Fitting a nanobody to an acyl-CoA thioesterase

How does a binder grip a surface where charged side chains, nonpolar patches and a strand's polar backbone lie side by side? Burying nonpolar groups generally pays, but polar groups stripped of water need new partners. That is the problem at this site on an acyl-CoA thioesterase from the Bacteroidota/Chlorobiota group. All structures here are predicted, and every binding outcome is computed from them rather than measured.

Target sequence: MGVAYHTHYLDYFEEARTEALRSVGLPYKSLEDGGIIMPVVEATLRYRASAYYDDLLEIETVFAELPRVRVPIDYTVRRTGEEAVLATGRVVLCFVDTERGRPVPAPEVVRAAFETAAEAA

Starting nanobody: QVQLQESGGGLVQAGGSLRLSCAASGTISKNYDMGWYRQAPGKERELVASINPKGKTDYADSVKGRFTISRDNAKNTVYLQMNSLKPEDTAVYYCAVRELRFGGGLRFRTYWGQGTQVTVSS

Computed backbone of the complex, before any changes:
Amino acid sequence: MGVAYHTHYLDYFEEARTEALRSVGLPYKSLEDGGIIMPVVEATLRYRASAYYDDLLEIETVFAELPRVRVPIDYTVRRTGEEAVLATGRVVLCFVDTERGRPVPAPEVVRAAFETAAEAA
Amino acid sequence: QVQLQESGGGLVQAGGSLRLSCAASGTISKNYDMGWYRQAPGKERELVASINPKGKTDYADSVKGRFTISRDNAKNTVYLQMNSLKPEDTAVYYCAVRELRFGGGLRFRTYWGQGTQVTVSS
């Protein structure tokens, strides 16, 4: 069956959140250079319709609340130019201080960036 | 809701130049980034360059010093000036708009163009 590989949606979600973070001034490299990584702690995916190999997909990425301790992110997958939803997902991330090796609350630089983005929206 | 129209691709000899443009139309929030991605056959799509509404740019290491992204906010148009082209730059180039809206949270949505082929012959 010519159905798209379903595991690719998690990769698409990672790409989408990476670009969202870049757009608010938080490229992953800058966080990592500052000693912070954002590992995934859970992911959920719901398939609604098939996507095909050559489809150009659009991912809507929603941060429902400003980051505090965890970062729950909602995703909606559509085919370019279409309103029908192909899949939805939810990925929850946390912040880990690489020097301490343990979870931390969202750093001030992260909270400030999201607050600024919310005011500008 | 956002439509992107790319132009400027084509065939060029190594060392040559091309200028891509992409006009965005439709209902767009005022806070959006524009960028160019490329995809060579058998490879994943990669970011080439991006530019935010205030003109801050970001470039892939492979194109720094050769490519320049710019935007005209009045025309909702992004440009990619590609100089000193190499065969390795051969790819389909996609325009992207990353829109930020507020509504039940911070919503990020990326719109894509259909792509324009750039072929650099040796």

Residues are numbered sequentially along each chain, not by an antibody scheme. At the start, binder Leu106 and Phe108, in the CDR3 loop, pair their backbones with a target strand while their side chains reach neighboring helices. Binder Arg98, Arg107 and Arg109 form salt bridges with target glutamates. Each variant makes one or more swaps in the incumbent, the best binder so far, and is compared with it.

What does F102R do in CDR3, where Phe102 only grazes target Ala121? The swap is predicted to strengthen binding, and this variant becomes the incumbent. Arg102 rests against target Ala118 and Ala121 and hydrogen bonds to the Ala118 backbone. Helix ends often expose carbonyls, which probably suit arginine's hydrogen bond donors.

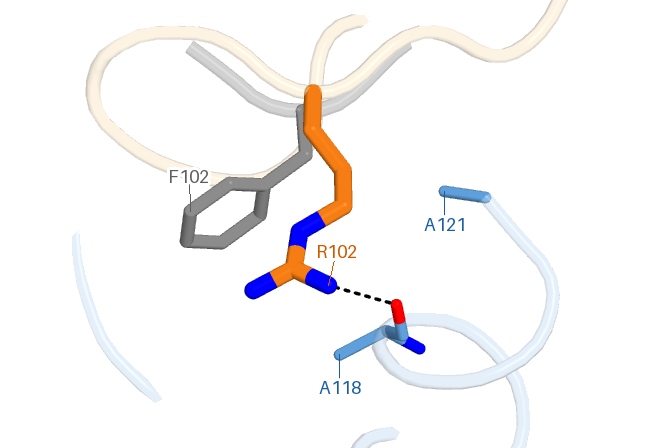
F102R beside target Ala118 and Ala121, with the old side chain gray, the new one orange and target residues blue. Throughout, dashed lines are the polar contacts of just the one model drawn; the description keeps to bonds found in a majority of the models.

How does F108N+R109D fare? Binder Phe108 contacts target Ala20, Ser23, Val24 and Phe63 and pairs backbones with Thr61, while binder Arg109 forms a salt bridge with target Glu58 near Glu60 and Arg78. The variant scores far below the incumbent, with no reliable bound arrangement. Losing the ring and placing an acid among glutamates could both contribute.

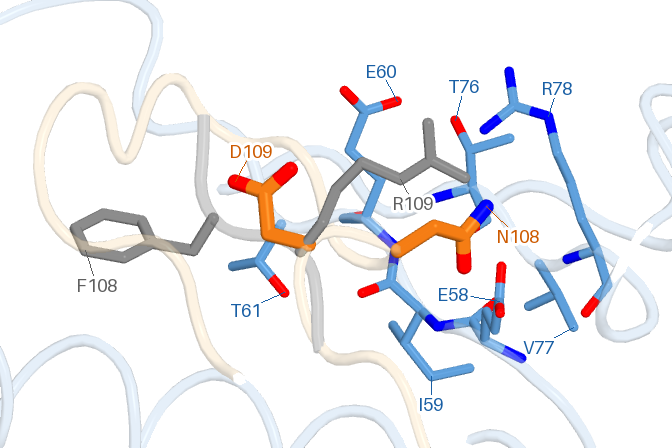
F108N+R109D laid onto the earlier pose, near target Glu58, Glu60, Thr61 and Arg78.

What follows from D58F+R107L? Asp58 in CDR2 forms a salt bridge with target Arg22, and Arg107 in CDR3 forms one with target Glu60 while touching Val62. The pair is computed to be unfavorable. The new side chains still touch those partners, but neither can pair charges, which likely explains the loss.

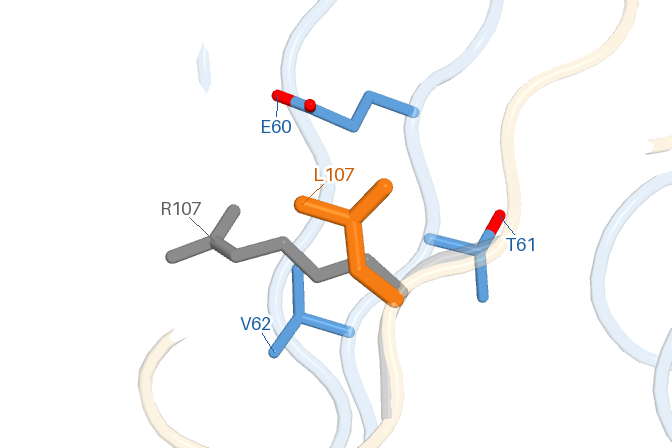
R107L with target Glu60, Thr61 and Val62.

What about T110L, where CDR3's Thr110 brushes target Glu58 and Ile59? This swap is predicted to weaken binding. Leu110 gains contact with target Ala16 and a backbone hydrogen bond with Ile59, while binder Arg109 loses its salt bridge to target Glu58. The contacts alone do not explain why the trade comes out badly.

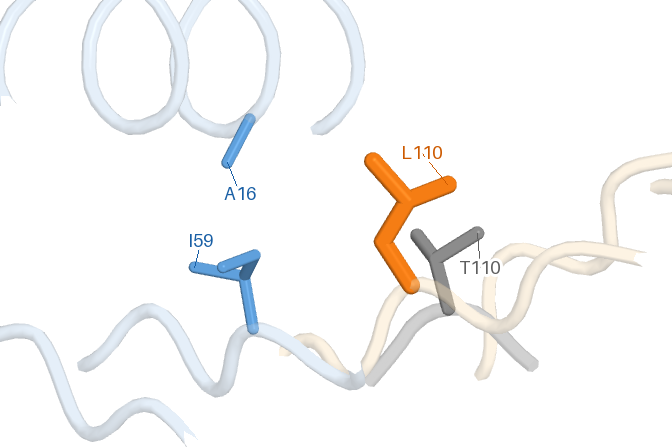
T110L with target Ala16 and Ile59.

How does CDR3 respond to G105W+L106T+F108E+R109W? Gly105 skims target Phe63 and Ala64, and Leu106 pairs backbones with target Phe63 while touching Ala117 and Ala118. Phe108 occupies the patch around target Val24, and Arg109 pairs with target Glu58. The set is predicted to destabilize the complex severely, leaving no dependable pose. A charge in the nonpolar patch is one plausible cause among several.

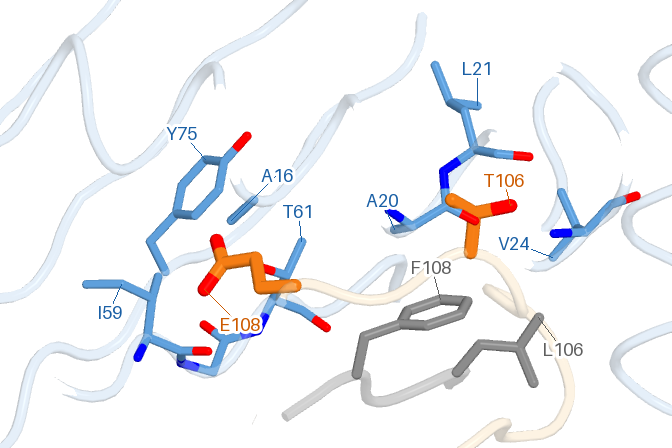
L106T+F108E laid onto the earlier pose, near target Ala20, Val24, Ile59 and Thr61.

What happens when D33E+D58E lengthens two acids? Asp33 in CDR1 hardly reaches target Ser23, and Asp58 in CDR2 pairs with target Arg22. The variant scores above the incumbent and replaces it. Both new glutamates form salt bridges with target Arg22, so the extra reach at position 33 may be what helps, though neither swap is tested alone. The gain comes even though binder Arg109 loses its bridge to target Glu58.

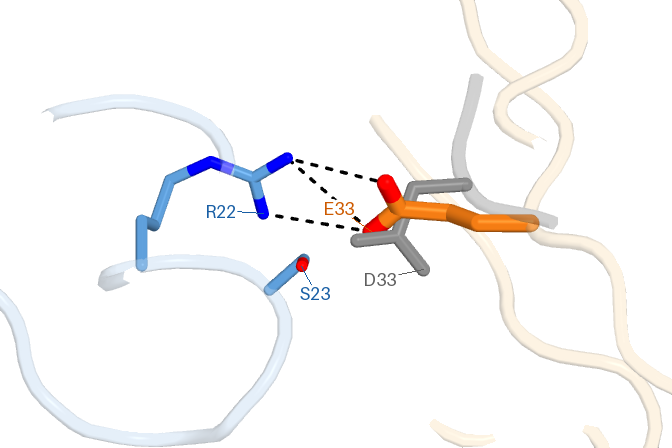
D33E with target Arg22 and Ser23.

Where does R98H+T110I lead? In CDR3, Arg98 forms a salt bridge with target Glu19 but lies near the like-charged Arg22, and Thr110 grazes target Glu58. Predicted binding is essentially unchanged, so the incumbent stays. Both new residues lean on target Glu19, while binder Arg101 and Arg109 gain bridges to target Glu60 and Glu58, respectively. These gains may offset the lost charge pair.

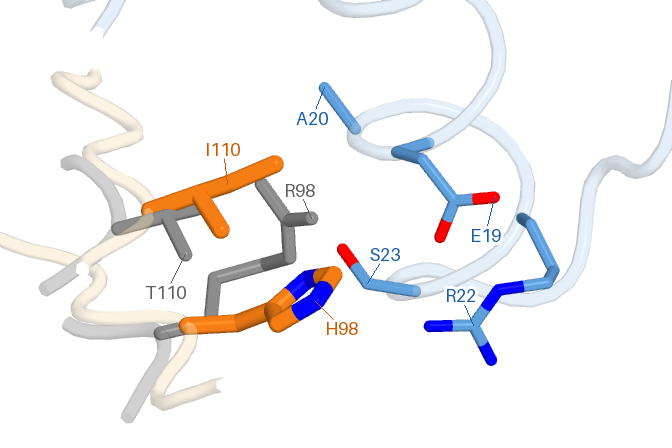
R98H+T110I with target Glu19, Ala20, Arg22 and Ser23.

What does F108N do alone? Binder Phe108 now sits against target Ala20, Val24 and Phe63, its backbone bonded to Thr61. The swap is computed to be strongly unfavorable. Asn108 keeps the backbone bond and the Ala20 contact and adds a hydrogen bond to target Ser23, but no longer reaches Val24 or Phe63. A polar bond apparently cannot replace the burial of a large ring.

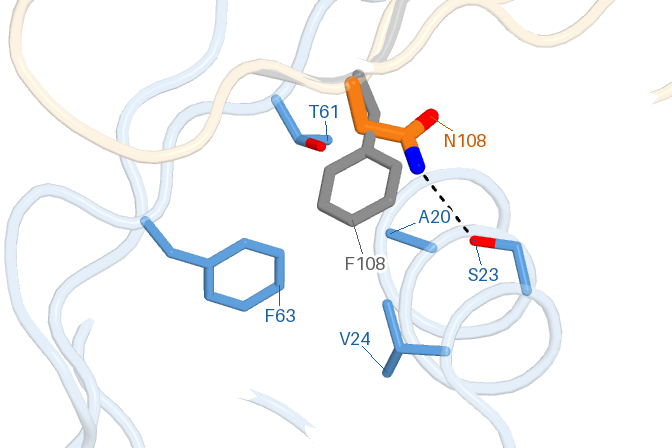
F108N with target Ala20, Ser23, Val24, Thr61 and Phe63.

How does R98L+G103L+R107H+T110L compare? Within CDR3, Arg98 pairs with target Glu19 near Arg22, Gly103 has no lasting contact, Arg107 engages target Glu60 and Val62, and Thr110 brushes target Glu58. The combination is predicted to stabilize the complex, and all four swaps carry forward.

Leu98 lies against target Glu19, Leu103 still has no steady partner, and His107 hydrogen bonds to target Glu60 while touching Val62. Leu110 again meets target Ala16 and the Ile59 backbone. Binder Arg45 and Arg109 gain salt bridges to target Glu15 and Glu60, respectively. Less repulsion near target Arg22 may help, but no single swap can take the credit. Since T110L alone scores below its own parent, its effect may depend on its neighbors or be outweighed here.

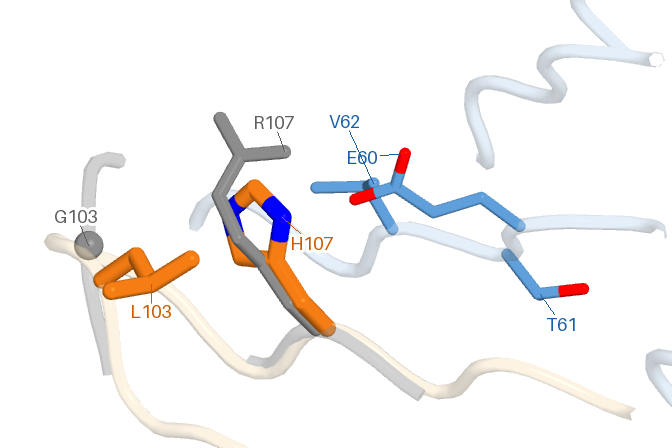
R107H+G103L with target Glu60, Thr61 and Val62.

What comes of G105L, where binder Gly105 lightly touches target Phe63 and Ala64? The variant scores below the incumbent. Leu105 reaches target Ala64, Glu65, Leu66 and Ala118, while binder Arg102 stops resting on Ala118 and gains a bond to the target's Ala121 backbone. Leucine may crowd that arginine or restrict a turn that glycine permits.

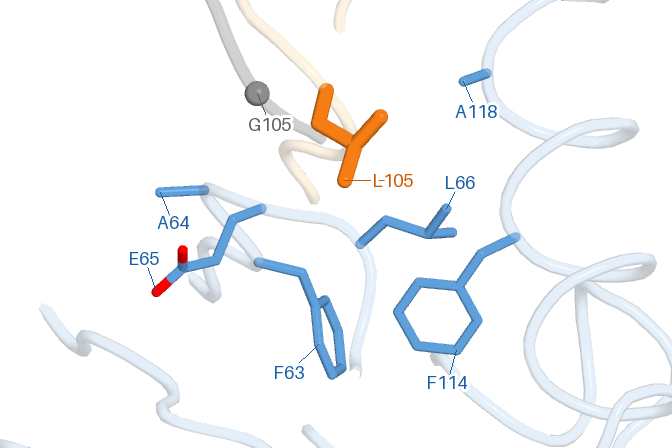
G105L with target Ala64, Glu65, Leu66 and Ala118.

What is the effect of R102M, given that binder Arg102 touches target Ala118 and hydrogen bonds to its backbone? The swap is predicted to weaken binding. Met102 preserves the contact but cannot make that bond, suggesting that arginine's polar tip matters as well as its length.

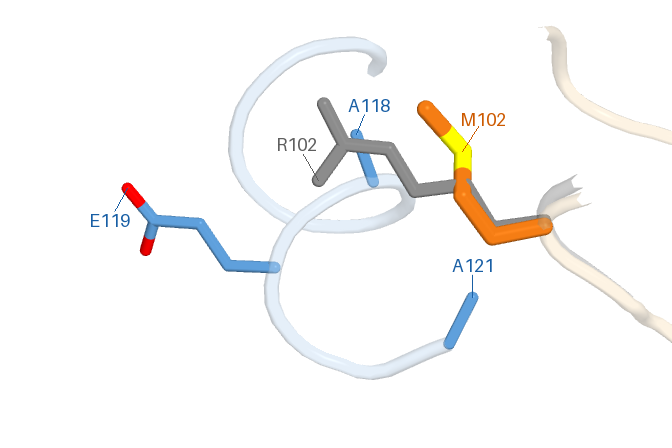
R102M with target Ala118, Glu119 and Ala121.

How does E33D+E58Q+L106R+F108P play out? Binder Glu33 and Glu58 pair with target Arg22. Leu106 contacts target Phe114, Ala117 and Ala118, Phe108 covers the patch around target Val24, and both bond to the target strand. The set is computed to be highly unfavorable, and no trustworthy pose emerges. Proline lacks the amide hydrogen used in strand pairing, and arginine brings charge to a nonpolar surface, so either could be responsible, alongside the altered acids.

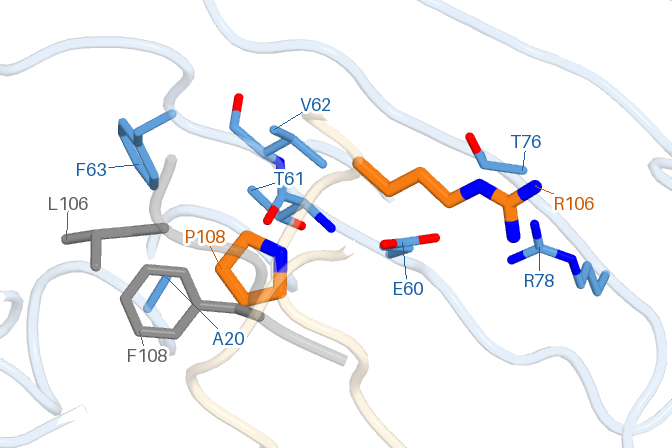
F108P+L106R laid onto the earlier pose, near target Ala20, Thr61, Val62 and Phe63.

What does L106Y+R109K change? Binder Leu106 nestles against target Phe114, Ala117 and Ala118, while Arg109 pairs with target Glu60 near Arg78. This variant is predicted to weaken binding greatly. Tyr106 keeps the backbone bond to target Phe63, but its contacts shift from Ala117 toward Phe63 and Leu66. Lys109 switches to target Glu58, and binder Arg102 loses its bond to target Ala118. The larger ring may displace the loop, although the lysine's share is unknown.

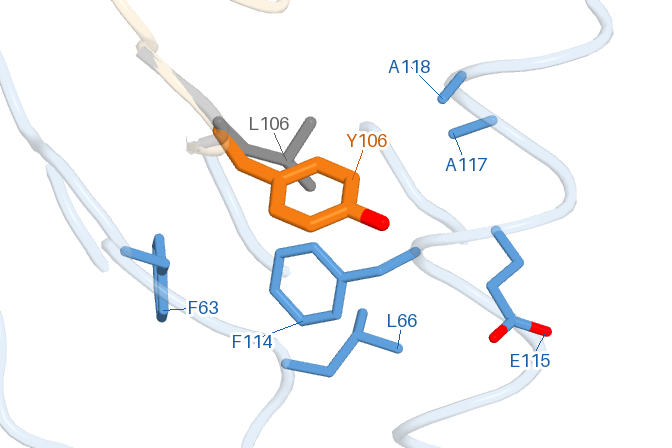
L106Y with target Phe63, Leu66, Phe114 and Ala118.

What about S29L+L100I? Ser29 in CDR1 has no stable target contact, and Leu100 in CDR3 rests on target Ala121. The pair scores below the incumbent. Leu29 finds no partner, and Ile100 leaves Ala121 and merely grazes target Ser23. Isoleucine branches closer to the backbone, which may suit this spot less well.

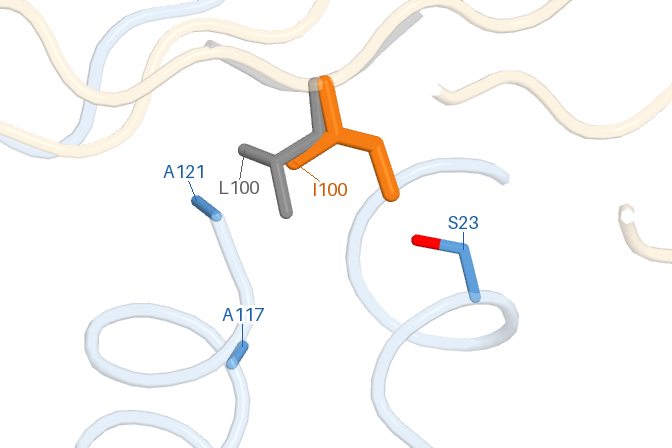
L100I with target Ser23, Ala117 and Ala121.

How does L100S+L106P turn out? These binder leucines lie along the target helix from Phe114 to Ala121, and Leu106 also pairs backbones with target Phe63. The swaps are predicted to destabilize the complex sharply, and the binder cannot be placed with confidence. Proline probably disrupts the strand pairing, while serine offers less nonpolar surface.

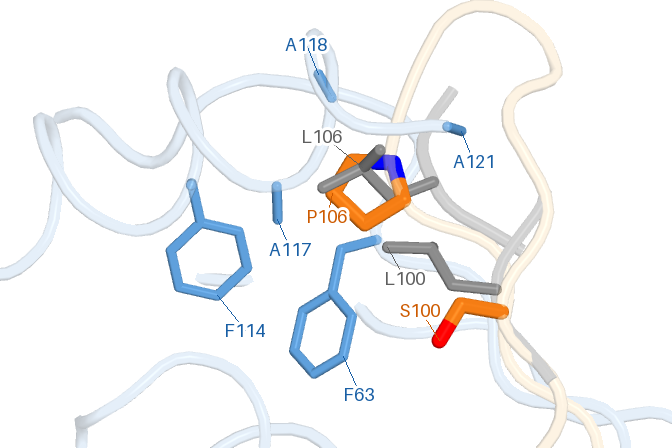
L106P+L100S with target Phe63, Phe114, Ala117, Ala118 and Ala121.

What results from S29A+K56S+L100I+R102M? Ser29 in CDR1 and Lys56 in CDR2 lack steady partners, Leu100 touches target Ala121, and Arg102 bonds to the target's Ala118 backbone. The combination is computed to be unfavorable. Ala29 and Ser56 remain unengaged, Ile100 only skims target Ser23 and Ala121, and Met102 touches target Ala118 and Ala121 without the hydrogen bond. The CDR3 swaps are the likelier causes, in line with earlier variants.

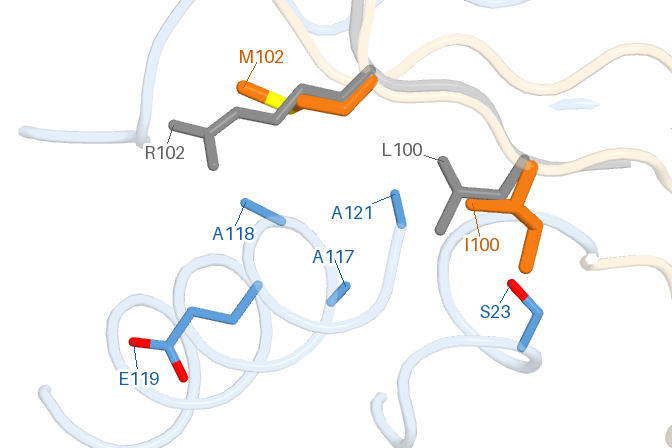
R102M+L100I with target Ser23, Ala118 and Ala121.

How does S50G+L98W+G105L+Y111P fare? Ser50 in CDR2 hydrogen bonds to target Arg22. In CDR3, Leu98 touches target Glu19, Gly105 brushes target Phe63 and Ala64, and Tyr111 lies against target Glu58. The variant scores far below the incumbent and has no credible docked pose. Added bulk, a lost hydrogen bond and a proline beside the paired strand might each contribute.

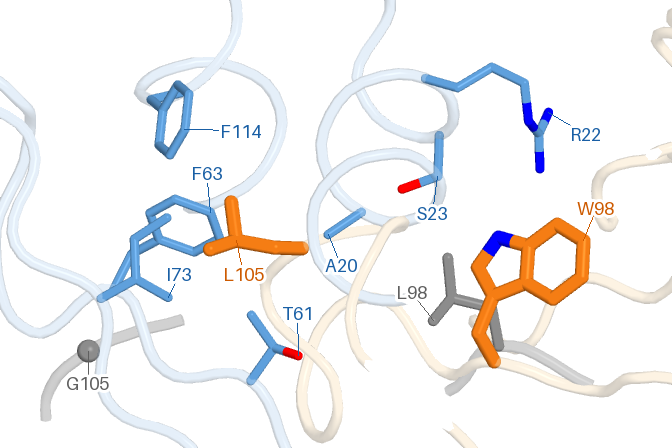
G105L+L98W laid onto the earlier pose, near target Ala20, Arg22, Phe63 and Phe114.

The best design overall is the incumbent carrying D33E+D58E+R98L+F102R+G103L+R107H+T110L. It is predicted to bind far more strongly than the starting nanobody, and its interface is modelled with confidence.

Final sequence: QVQLQESGGGLVQAGGSLRLSCAASGTISKNYEMGWYRQAPGKERELVASINPKGKTEYADSVKGRFTISRDNAKNTVYLQMNSLKPEDTAVYYCAVLELRRLGGLHFRLYWGQGTQVTVSS

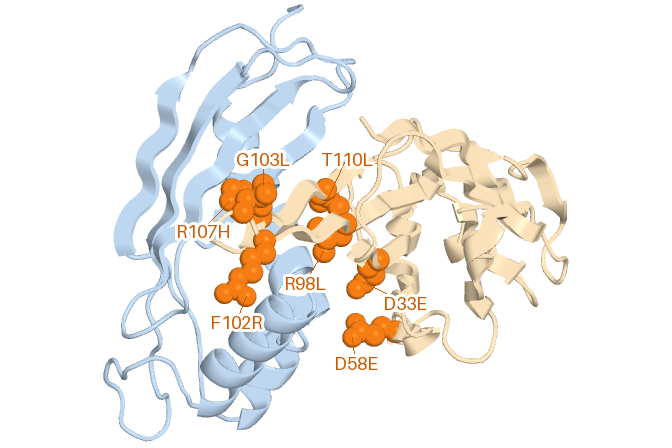
The whole final complex, with the target pale blue, the binder pale orange and side chains that differ from the start as orange spheres.

The predictions favor a binder whose CDR3 runs alongside the target strand, with the backbones of positions 106, 108 and 110 bonded to target Phe63, Thr61 and Ile59. The clearest side chain preference is for phenylalanine at 108, against target Ala20, Val24 and Phe63. Leucines at 100 and 106 appear to suit the target's terminal helix, though that evidence comes from combined swaps. Single swaps favor a long hydrogen bond donor, arginine, at 102 and glycine over leucine at 105.

Around this core, the predictions favor binder glutamates at 33 and 58 to meet target Arg22, a polar partner for target Glu60 at 107, and arginine at 109 facing the strand's acids. Leucines at 98, 103 and 110 and histidine at 107 are supported only as a group. The changes to avoid are prolines in or beside the paired strand, polar or charged side chains at 106 and 108, and nonpolar replacements for both charge pairs at 58 and 107. Extra contact does not by itself improve predicted binding, so weigh each new contact against what its neighbors give up.